# Side-chain substitutions in a minibinder against a YbhB/YbcL family protein

The target is a YbhB/YbcL family Raf kinase inhibitor-like protein from Pseudomonadota.

Target sequence: MPNGSKVVAAAVRGDCGGGNQSPALAWTTPPAGTRSLAITLHDPDAPKAGGWWHWLAFDLPAPTRRLPRGAANGGLPPGSRQSANDYAQAGYDGPCPPAGKSHHYVLTIWALDVDRLDVHNLAPADLARQFDGHVLGKARLTALFGR

Starting binder: MEKEVSFEEMKELVKKAVDDPNFQALFILDDDDGDEYTLFLYDEDDEDEEYEEVEYRARLTKEEAEEIIKIMDR

The two are predicted to dock like this:
């Protein structure tokens, strides 16, 4: 796998010299019965138990099929919500692993069977666990990034 | 696994993905110069999570990327 090829400078966190923009995304038609979508970016390789959650967006309208670059900054469809990530910020904070080792960054689009999640002020991992009873399908990709 | 493909190959892969019952995501990456796009399509086996994803990459013009996005929107 080419070094850094899956994570562009625009998506890398500012502390690592990047633009800190959520990536442009598109996806195929979710499973029948989908009532909302969620999107997460997760680094399971971080030294924190449960990894590091970089982006948690949810309650996206079911007809949504793509997002522009930087959508985490005011470009999500109406009704969409974003949780605090593990940087304690609502929205997107890009990859910035410690020097010397590449981390896996797992982006997942979740198709959920509810219009809205009934959740309030949960820690990122606890929020992600609330998807489990509602998942009809997921589309996932994994990027490697290191410095 | 990564595979470099042509625009026509990527277009056929995307058409197949749209018709496939598998739910799939796609990254759209800009070139540093802003005139070319790298498109990633990931094909994940829905039977087992132990295998590696197959990543397809194509370097596309803006018009080519827009055409592929239209196929996703159909």
């Amino acid at each position: 796998m080419p070094n850094g090829s899956k994570v562009v400078a625009a998506a890398v966190r500012g502390d690592c010299g990047g633009g800190n923009q959520s990536p442009a995304l598109a996806w195929t038609t979710p499973p029948a019965g989908t009532r909302s979508l969620a999107i997460t970016l997760h680094d399971p390789d971080a030294p924190k138990a449960g990894g590091w959650w970089h982006w948690l967006a949810f309650d996206l309208p079911a007809p949504t099929r793509r997002l522009p670059r930087g959508a985490a900054n005011g470009g999500l469809p109406p009704g969409s919500r974003q949780s605090a990530n593990d940087y304690a910020q609502a929205g997107y904070d890009g990859p910035c692993p410690p020097a010397g080792k590449s981390h896996h960054y797992v982006l997942t689009i979740w198709a959920l069977d509810v219009d809205r999640l009934d959740v309030h002020n949960l820690a990122p991992a606890d929020l992600a666990r609330q998807f489990d009873g509602h998942v009809l399908g997921k589309a996932r990709l994994t990027a490697l990034f290191g410095r | 696994m990564e595979k470099e493909v042509s625009f026509e190959e990527m277009k056929e892969l995307v058409k197949k993905a749209v018709d496939d019952p598998n739910f799939q995501a796609l990254f759209i990456l800009d070139d540093d110069d802003g005139d070319e796009y790298t498109l990633f399509l990931y094909d994940e086996d829905d039977e087992d999570e132990e295998y590696e994803e197959v990543e397809y990459r194509a370097r596309l013009t803006k018009e080519e990327a827009e055409e592929i996005i239209k196929i996703m929107d159909r």

All structures and binding outcomes here come from computer models of the complex, not from measurements.

## 1. E49K, R57S and M72F

Together, E49K, R57S and M72F leave predicted binding about the same, so the starting design remains the running best. Binder positions 49 and 57 have no lasting hold on the target before or after. In the second helix, Phe72 covers the same target residues as Met72 (Ala26, Trp27 and Thr28), suggesting that this patch accepts either large hydrophobic side chain.

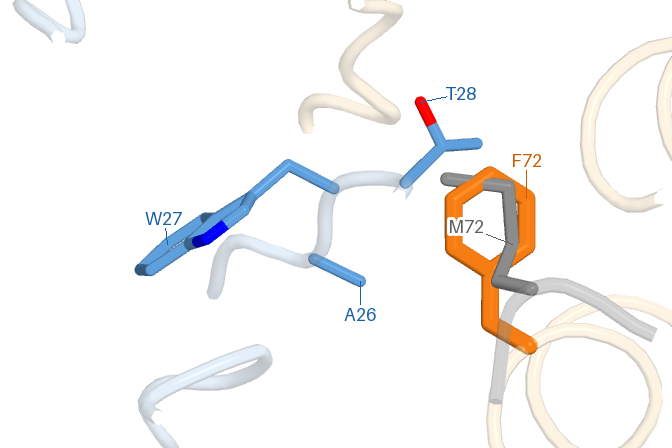
M72F beside target Ala26, Trp27 and Thr28, with the old side chain gray, the new one orange and target residues blue. The close-ups each come from a single predicted structure, whose polar contacts are dashed; the text goes by what most predictions agree on, which may be fewer bonds.

## 2. E2V and E49K

With E2V and E49K, computed binding is essentially unchanged, and neither is kept. In the binder's first strand, Glu2 only grazes target Lys6, and valine loses that contact. Loop position 49 stays out of the interface with either charge.

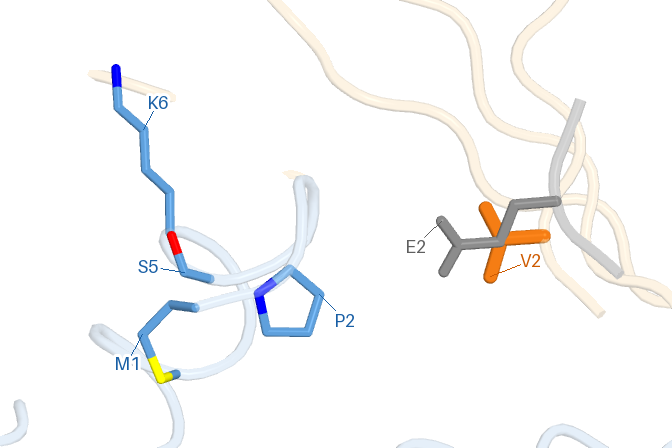
E2V near target Met1, Pro2, Ser5 and Lys6.

## 3. Q24H and D73E

The Q24H and D73E variant is predicted to bind far better and becomes the running best. The binder's loop residue His24 keeps glutamine's backbone hydrogen bonds to target Thr28. In the second helix, Glu73 trades aspartate's salt bridge with target Arg66 for a backbone hydrogen bond to Arg65.

The binder also resettles: its Ile28 meets target Leu25, and its Met72 and Arg74 form backbone hydrogen bonds to target Arg65 and Thr29, respectively. This new fit may explain the gain, which cannot be assigned to either substitution alone.

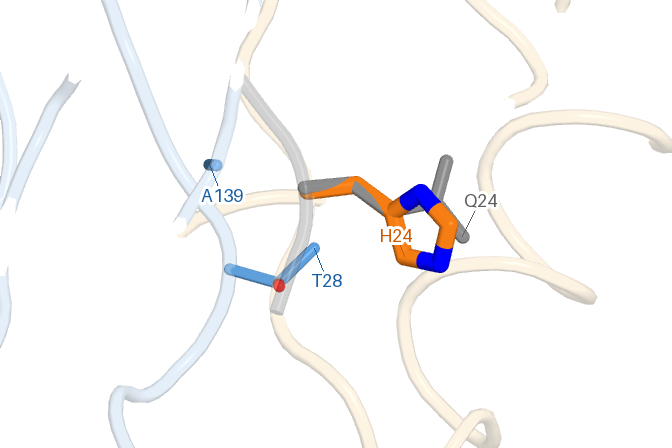
Q24H with target Thr28 and Ala139.

## 4. R57A

R57A makes little difference to predicted affinity and is not adopted. On the binder's fourth strand, arginine brushes target Asn3, whereas alanine rests against Pro2. The long, charged side chain seems to contribute little here.

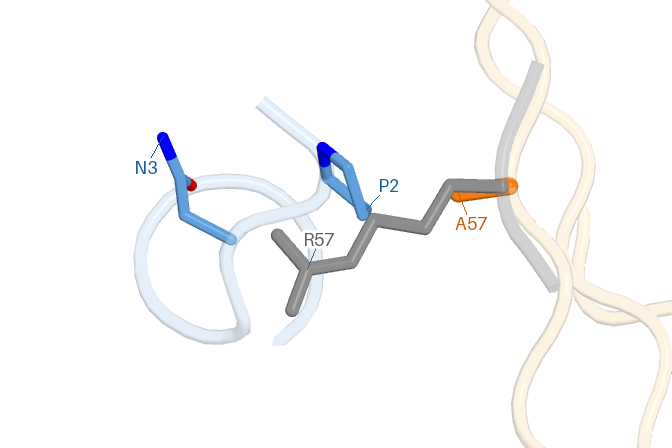
R57A beside target Pro2 and Asn3.

## 5. Y42L and E66N

Combining Y42L with E66N is predicted to weaken binding, so both are dropped. On the binder's third strand, Tyr42 lies against target Leu141 and Thr142, while the smaller leucine contacts Arg140 instead. In the second helix, neutral Asn66 loses glutamate's salt bridge to target Arg66, although binder Glu73 forms one. Either loss could be responsible.

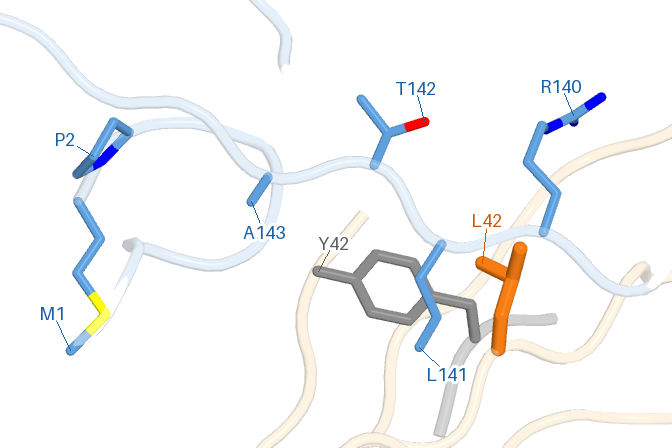
Y42L near target Arg140, Leu141 and Thr142.

## 6. H24I and F27V

Computed binding goes down sharply with H24I and F27V, and the running best stands. Binder Ile24 gives up the hydrogen bonds to target Thr28 and moves onto Pro30, Pro31 and Gly137 through Ala139, the site used by binder Phe23. Val27 leaves target Pro2 and Pro23 to pair with Ala26.

Binder Ala25 now bonds to target Thr28, suggesting that the binder's second strand has slipped along its partner and displaced Phe23.

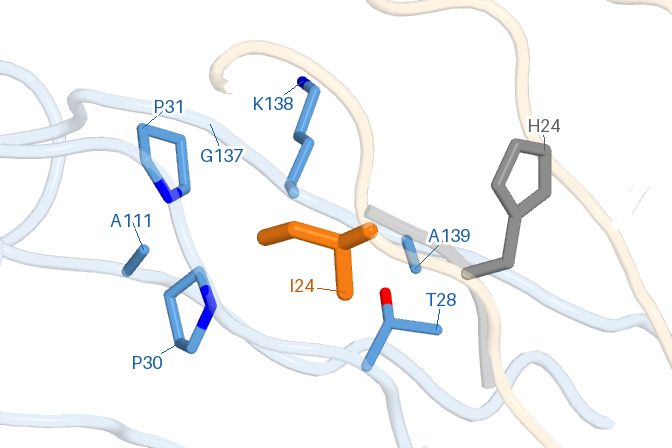
H24I among target Thr28, Pro30, Pro31, Lys138 and Ala139.

## 7. E44V

Predicted affinity holds roughly steady with E44V, which is not carried forward. Glu44, on the binder's third strand, only skims target Arg140, and valine makes no persistent contact. So loose an encounter between opposite charges appears to be worth little.

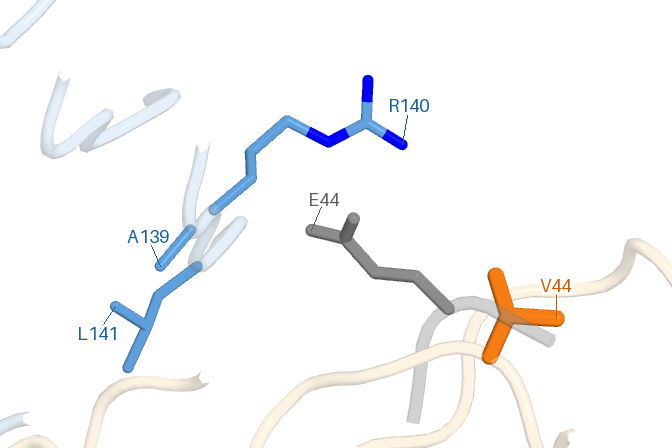
E44V near target Ala139, Arg140 and Leu141.

## 8. F23Y, F40Q and E53A

F23Y, F40Q and E53A are together expected to reduce affinity greatly and are discarded. The binder's loop residue Phe23 fills a largely hydrophobic site that includes target Trp27, Pro30, Pro31, Ile109 and Ala139. Tyr23 merely grazes Thr28, perhaps because its hydroxyl is hard to bury.

Binder Gln40 leaves target Pro2 for Arg140 through Thr142, and Ala53 loses light contacts with Arg140 and Thr142. The binder moves, breaking backbone bonds to target Ala26 and Thr28, and no single substitution can be blamed.

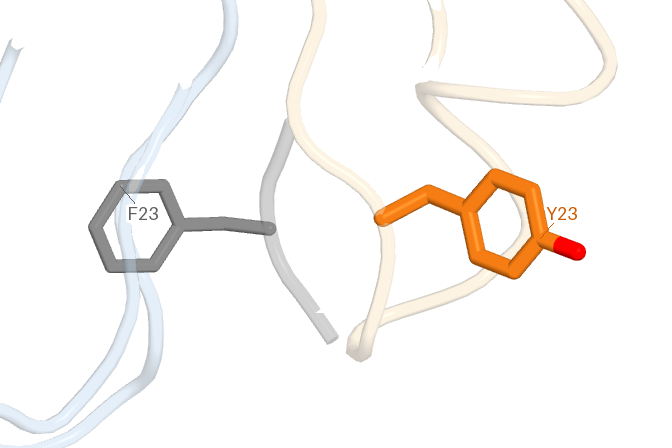
F23Y with the old binder superposed on the new pose, where no target residue is near enough to be drawn.

## 9. A25I

A25I is predicted to strengthen binding and joins the running best. On the binder's second strand, alanine touches target Leu141, while isoleucine reaches Ile109, Ala139 and Arg140. The larger, branched side chain probably fills nonpolar space that a methyl group leaves open, and it suits a strand backbone. Binder Phe23 and Glu53 also gain contact with target Thr29 and Thr142, respectively, and binder Glu73 pairs with target Arg66.

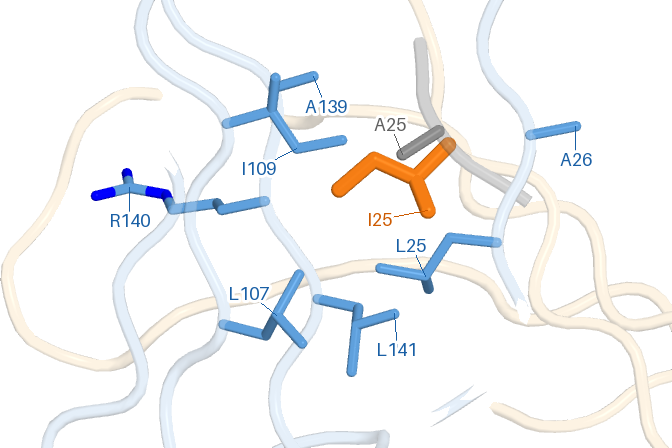
A25I among target Leu107, Ile109, Ala139, Arg140 and Leu141.

## 10. Y42R

Predicted affinity decreases with Y42R, so tyrosine stays. Its ring rests on target Leu141, whereas arginine only brushes Arg140, Leu141 and Thr142. Binder Glu53 also loses its hold on target Leu141 and Thr142, including a hydrogen bond. A flexible positive side chain is probably a poor cover for a leucine flanked by arginine.

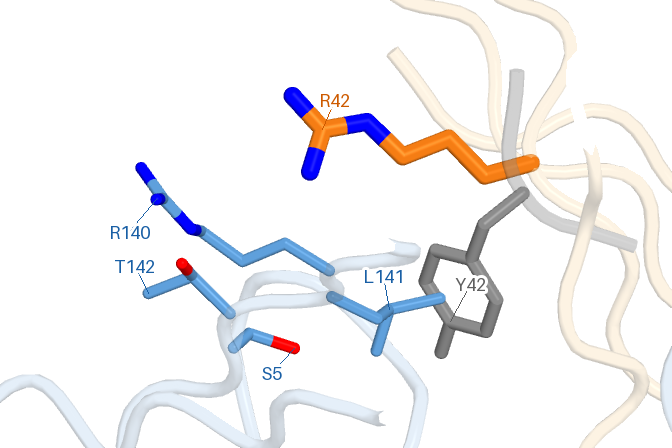
Y42R beside target Arg140, Leu141 and Thr142.

## 11. L29D, D32E and E52D

L29D, D32E and E52D are expected to enhance affinity, and all three enter the running best. On the binder's second strand, Asp29 abandons leucine's contact with target Val8. In the loops, the longer Glu32 keeps the salt bridge to target Arg69 and also lies along that residue, while Asp52 makes a new salt bridge to target Arg140.

Binder Tyr51 additionally meets target His104 and Thr142. Better pairing with the arginines is a plausible cause, though the substitutions are not tested separately.

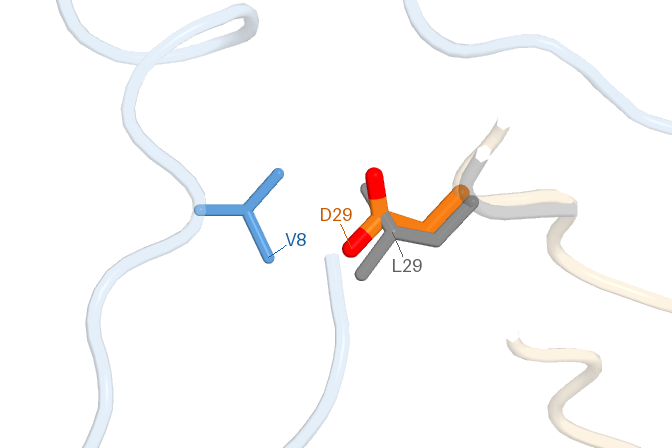
L29D beside target Val8.

## 12. I28L, E53V and M72L

The variant carrying I28L, E53V and M72L is predicted to bind much worse and is set aside. Binder Leu28 loses isoleucine's backbone pairing with target Ala24 and its contact with Leu25. On the fourth strand, Val53 cannot replace glutamate's salt bridge to target Arg140 or its hydrogen bonds to Thr142. Binder Leu72 retains target Thr28 but loses Trp27 and Arg65. Several attachments fail together as the binder changes position.

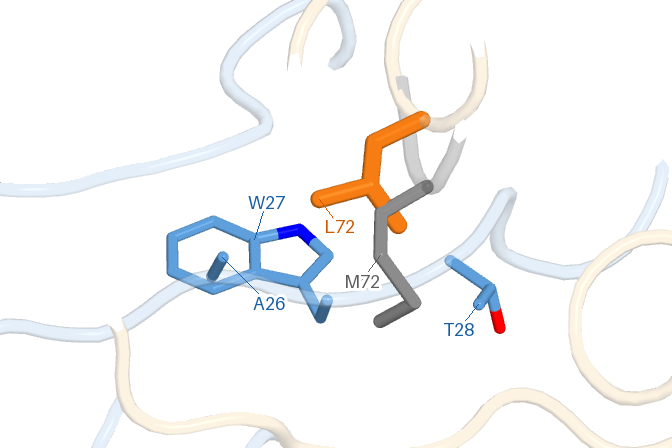
M72L with target Ala26, Trp27 and Thr28.

## 13. Y42R and V54K

Pairing Y42R with V54K lowers computed binding, leaving the running best in place. Binder Arg42 hydrogen bonds to target Thr142 but gives up tyrosine's contact with Leu141, and position 54 stays clear of the target. Binder Glu32 also releases target Arg69. The new hydrogen bond apparently cannot make up for these losses.

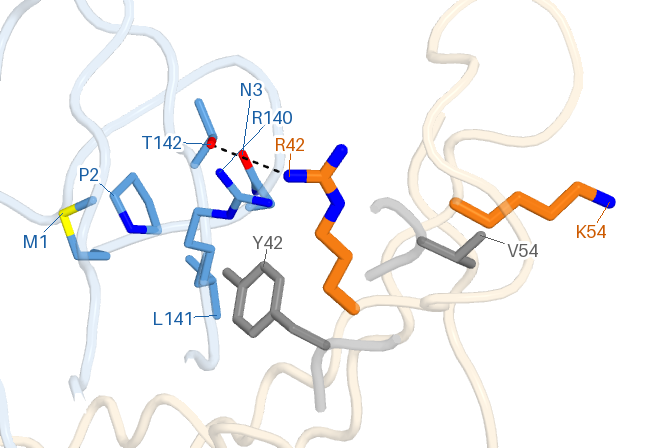
Y42R and V54K near target Pro2, Arg140, Leu141 and Thr142.

## 14. Y42R, E55Y and R59V

With Y42R, E55Y and R59V, predicted binding stays about level, and none is retained. Binder Arg42 sits near the like charge of target Arg140, which loses its salt bridges to binder Glu44 and Asp52. Position 59 remains uninvolved.

However, binder Tyr55 covers target Pro2 and Leu141 and hydrogen bonds to the Thr142 backbone, where glutamate only grazed Pro2. This ring may compensate for the one removed at position 42.

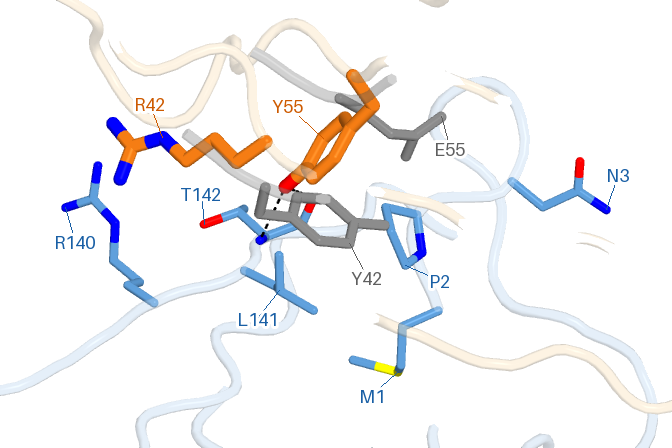
E55Y and Y42R with target Pro2, Arg140, Leu141 and Thr142.

## 15. D30A, Y42R and I69L

Predicted affinity decreases steeply with D30A, Y42R and I69L, so all are rejected. Binder Ala30 replaces a salt bridge to target Arg69 with a backbone hydrogen bond, and binder Glu32 lets go of that arginine too. Binder Arg42 leaves target Leu141 for the Thr142 backbone. In the second helix, Leu69 loosens isoleucine's contact with target Arg66. These losses may add up.

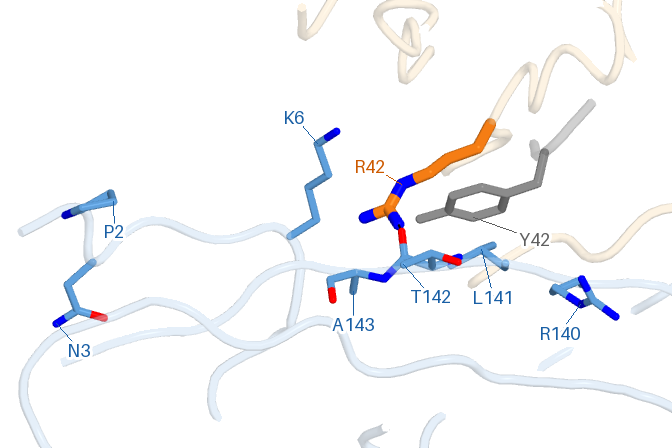
Y42R near target Arg140, Leu141 and Thr142.

## 16. N22R, F27A and D30A

N22R, F27A and D30A have little net effect on computed binding, and the running best is unchanged. The binder's loop position 22 skims target Thr28 either way. Ala27 loses phenylalanine's broad contact with target Met1, Pro2, Pro23 and Leu141, a loss whose apparent harmlessness the contacts do not explain.

Binder positions 30 and 32 lose their salt bridges to target Arg69, but binder Asp29 forms one, suggesting that neighboring acids can stand in for each other.

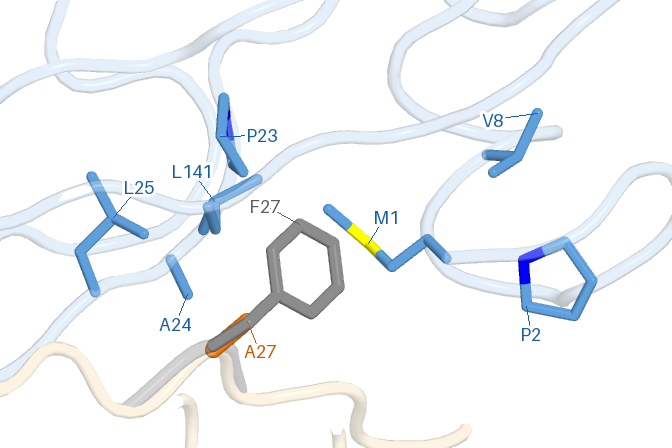
F27A among target Met1, Pro2, Pro23, Leu25 and Leu141.

## 17. D30Q, R57L and M72D

D30Q, R57L and M72D are predicted to weaken binding substantially and are not kept. Binder Gln30 loses the salt bridge to target Arg69, and Leu57 loses a hydrogen bond to the target Asn3 backbone. Binder Asp72 bonds to target Thr29 but leaves Trp27 and Arg65. Since other variants tolerate changes at 30 and 57, a charge on this hydrophobic patch is a reasonable suspect, though unproven.

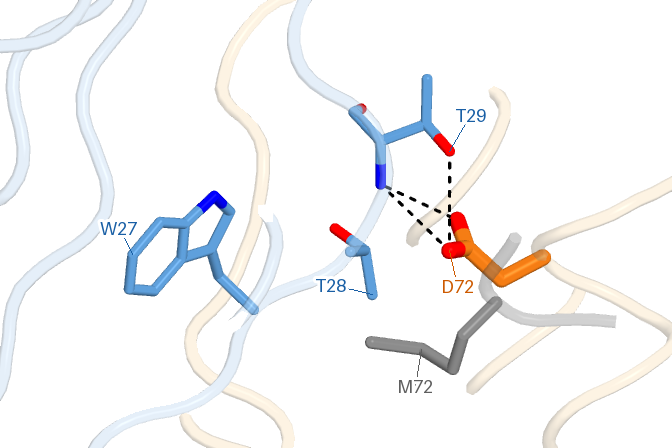
M72D near target Trp27, Thr28 and Thr29, with the old binder superposed on the new pose.

## 18. I69L

Computed binding goes down with I69L alone, so isoleucine remains. Binder Ile69 nestles against target Arg66, while leucine only brushes Arg66 and Ala26. Binder Glu32 also loses its salt bridge to target Arg69. The two side chains are equal in size, so the position of the branch probably matters.

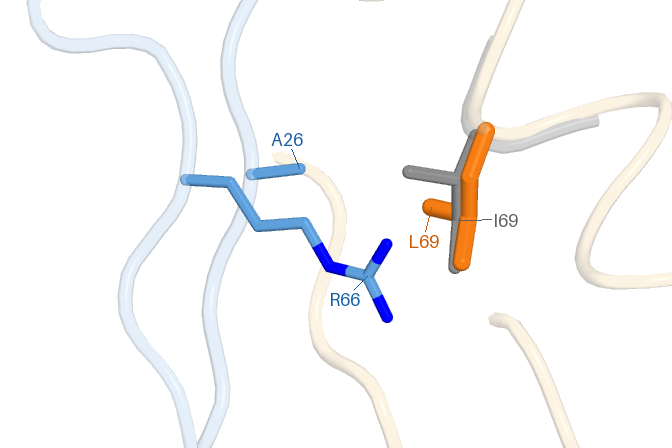
I69L beside target Ala26 and Arg66.

## 19. F40Q, E53K and E55Y

The F40Q, E53K and E55Y variant is predicted to bind far worse and is discarded. Binder Gln40 loses the ring contact with target Pro2. Lys53 reverses a charge that paired with target Arg140 and forfeits the bonds to Thr142. Binder Tyr55 settles on target Gly4 and Ser5 rather than the Leu141 it covers in variant 14, and offers no evident rescue.

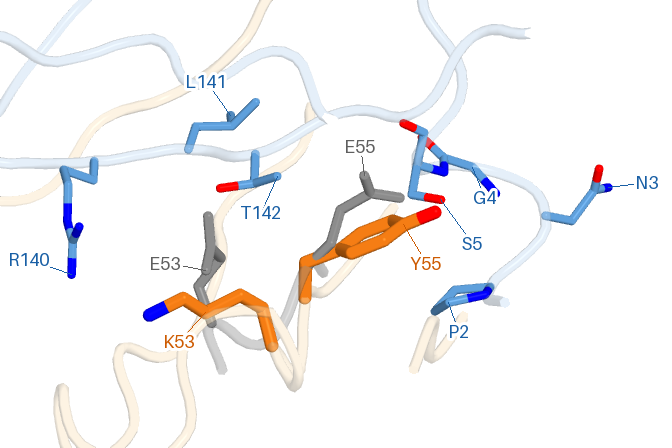
E53K and E55Y near target Pro2, Gly4, Ser5, Arg140 and Thr142.

## The best design and what the target favors

The best design is variant 11, which carries Q24H, A25I, L29D, D32E, E52D and D73E. It is predicted to bind far better than the starting binder, with a confidently modeled interface.

Final binder: MEKEVSFEEMKELVKKAVDDPNFHILFIDDDEDGDEYTLFLYDEDDEDEEYDEVEYRARLTKEEAEEIIKIMER

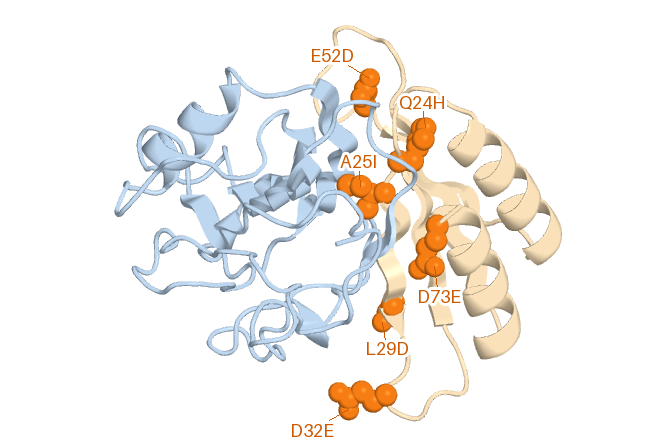
The whole final complex, with the target pale blue, the binder pale orange and side chains that differ from the start as orange spheres.

The predictions favor a binder whose His24, Leu26 and Ile28 pair through their backbones with target Thr28, Ala26 and Ala24. Hydrophobic side chains support this pairing: binder Phe23 in the site around target Trp27 and Ile109, Ile25 against target Ile109 and Ala139, and Tyr42 over target Leu141. In the binder's helix, they favor Ile69 against target Arg66 and methionine, or possibly phenylalanine, at position 72.

Around this core, the models favor acids facing the target's arginines: binder Asp30 and Glu32 at Arg69, Glu66 at Arg66, and Asp52 and Glu53 at Arg140. Every variant replacing Glu53 has much lower predicted affinity, although each carries other substitutions. Binder positions 2, 44, 49 and 57 appear tolerant in the backgrounds tried.

The clearest things to avoid are leucine at binder position 69 and uncompensated arginine at 42. On evidence from combined substitutions, the predictions also disfavor a hydroxyl on Phe23, glutamine at 40, a charge at 72, and changes that pull the paired strands out of register.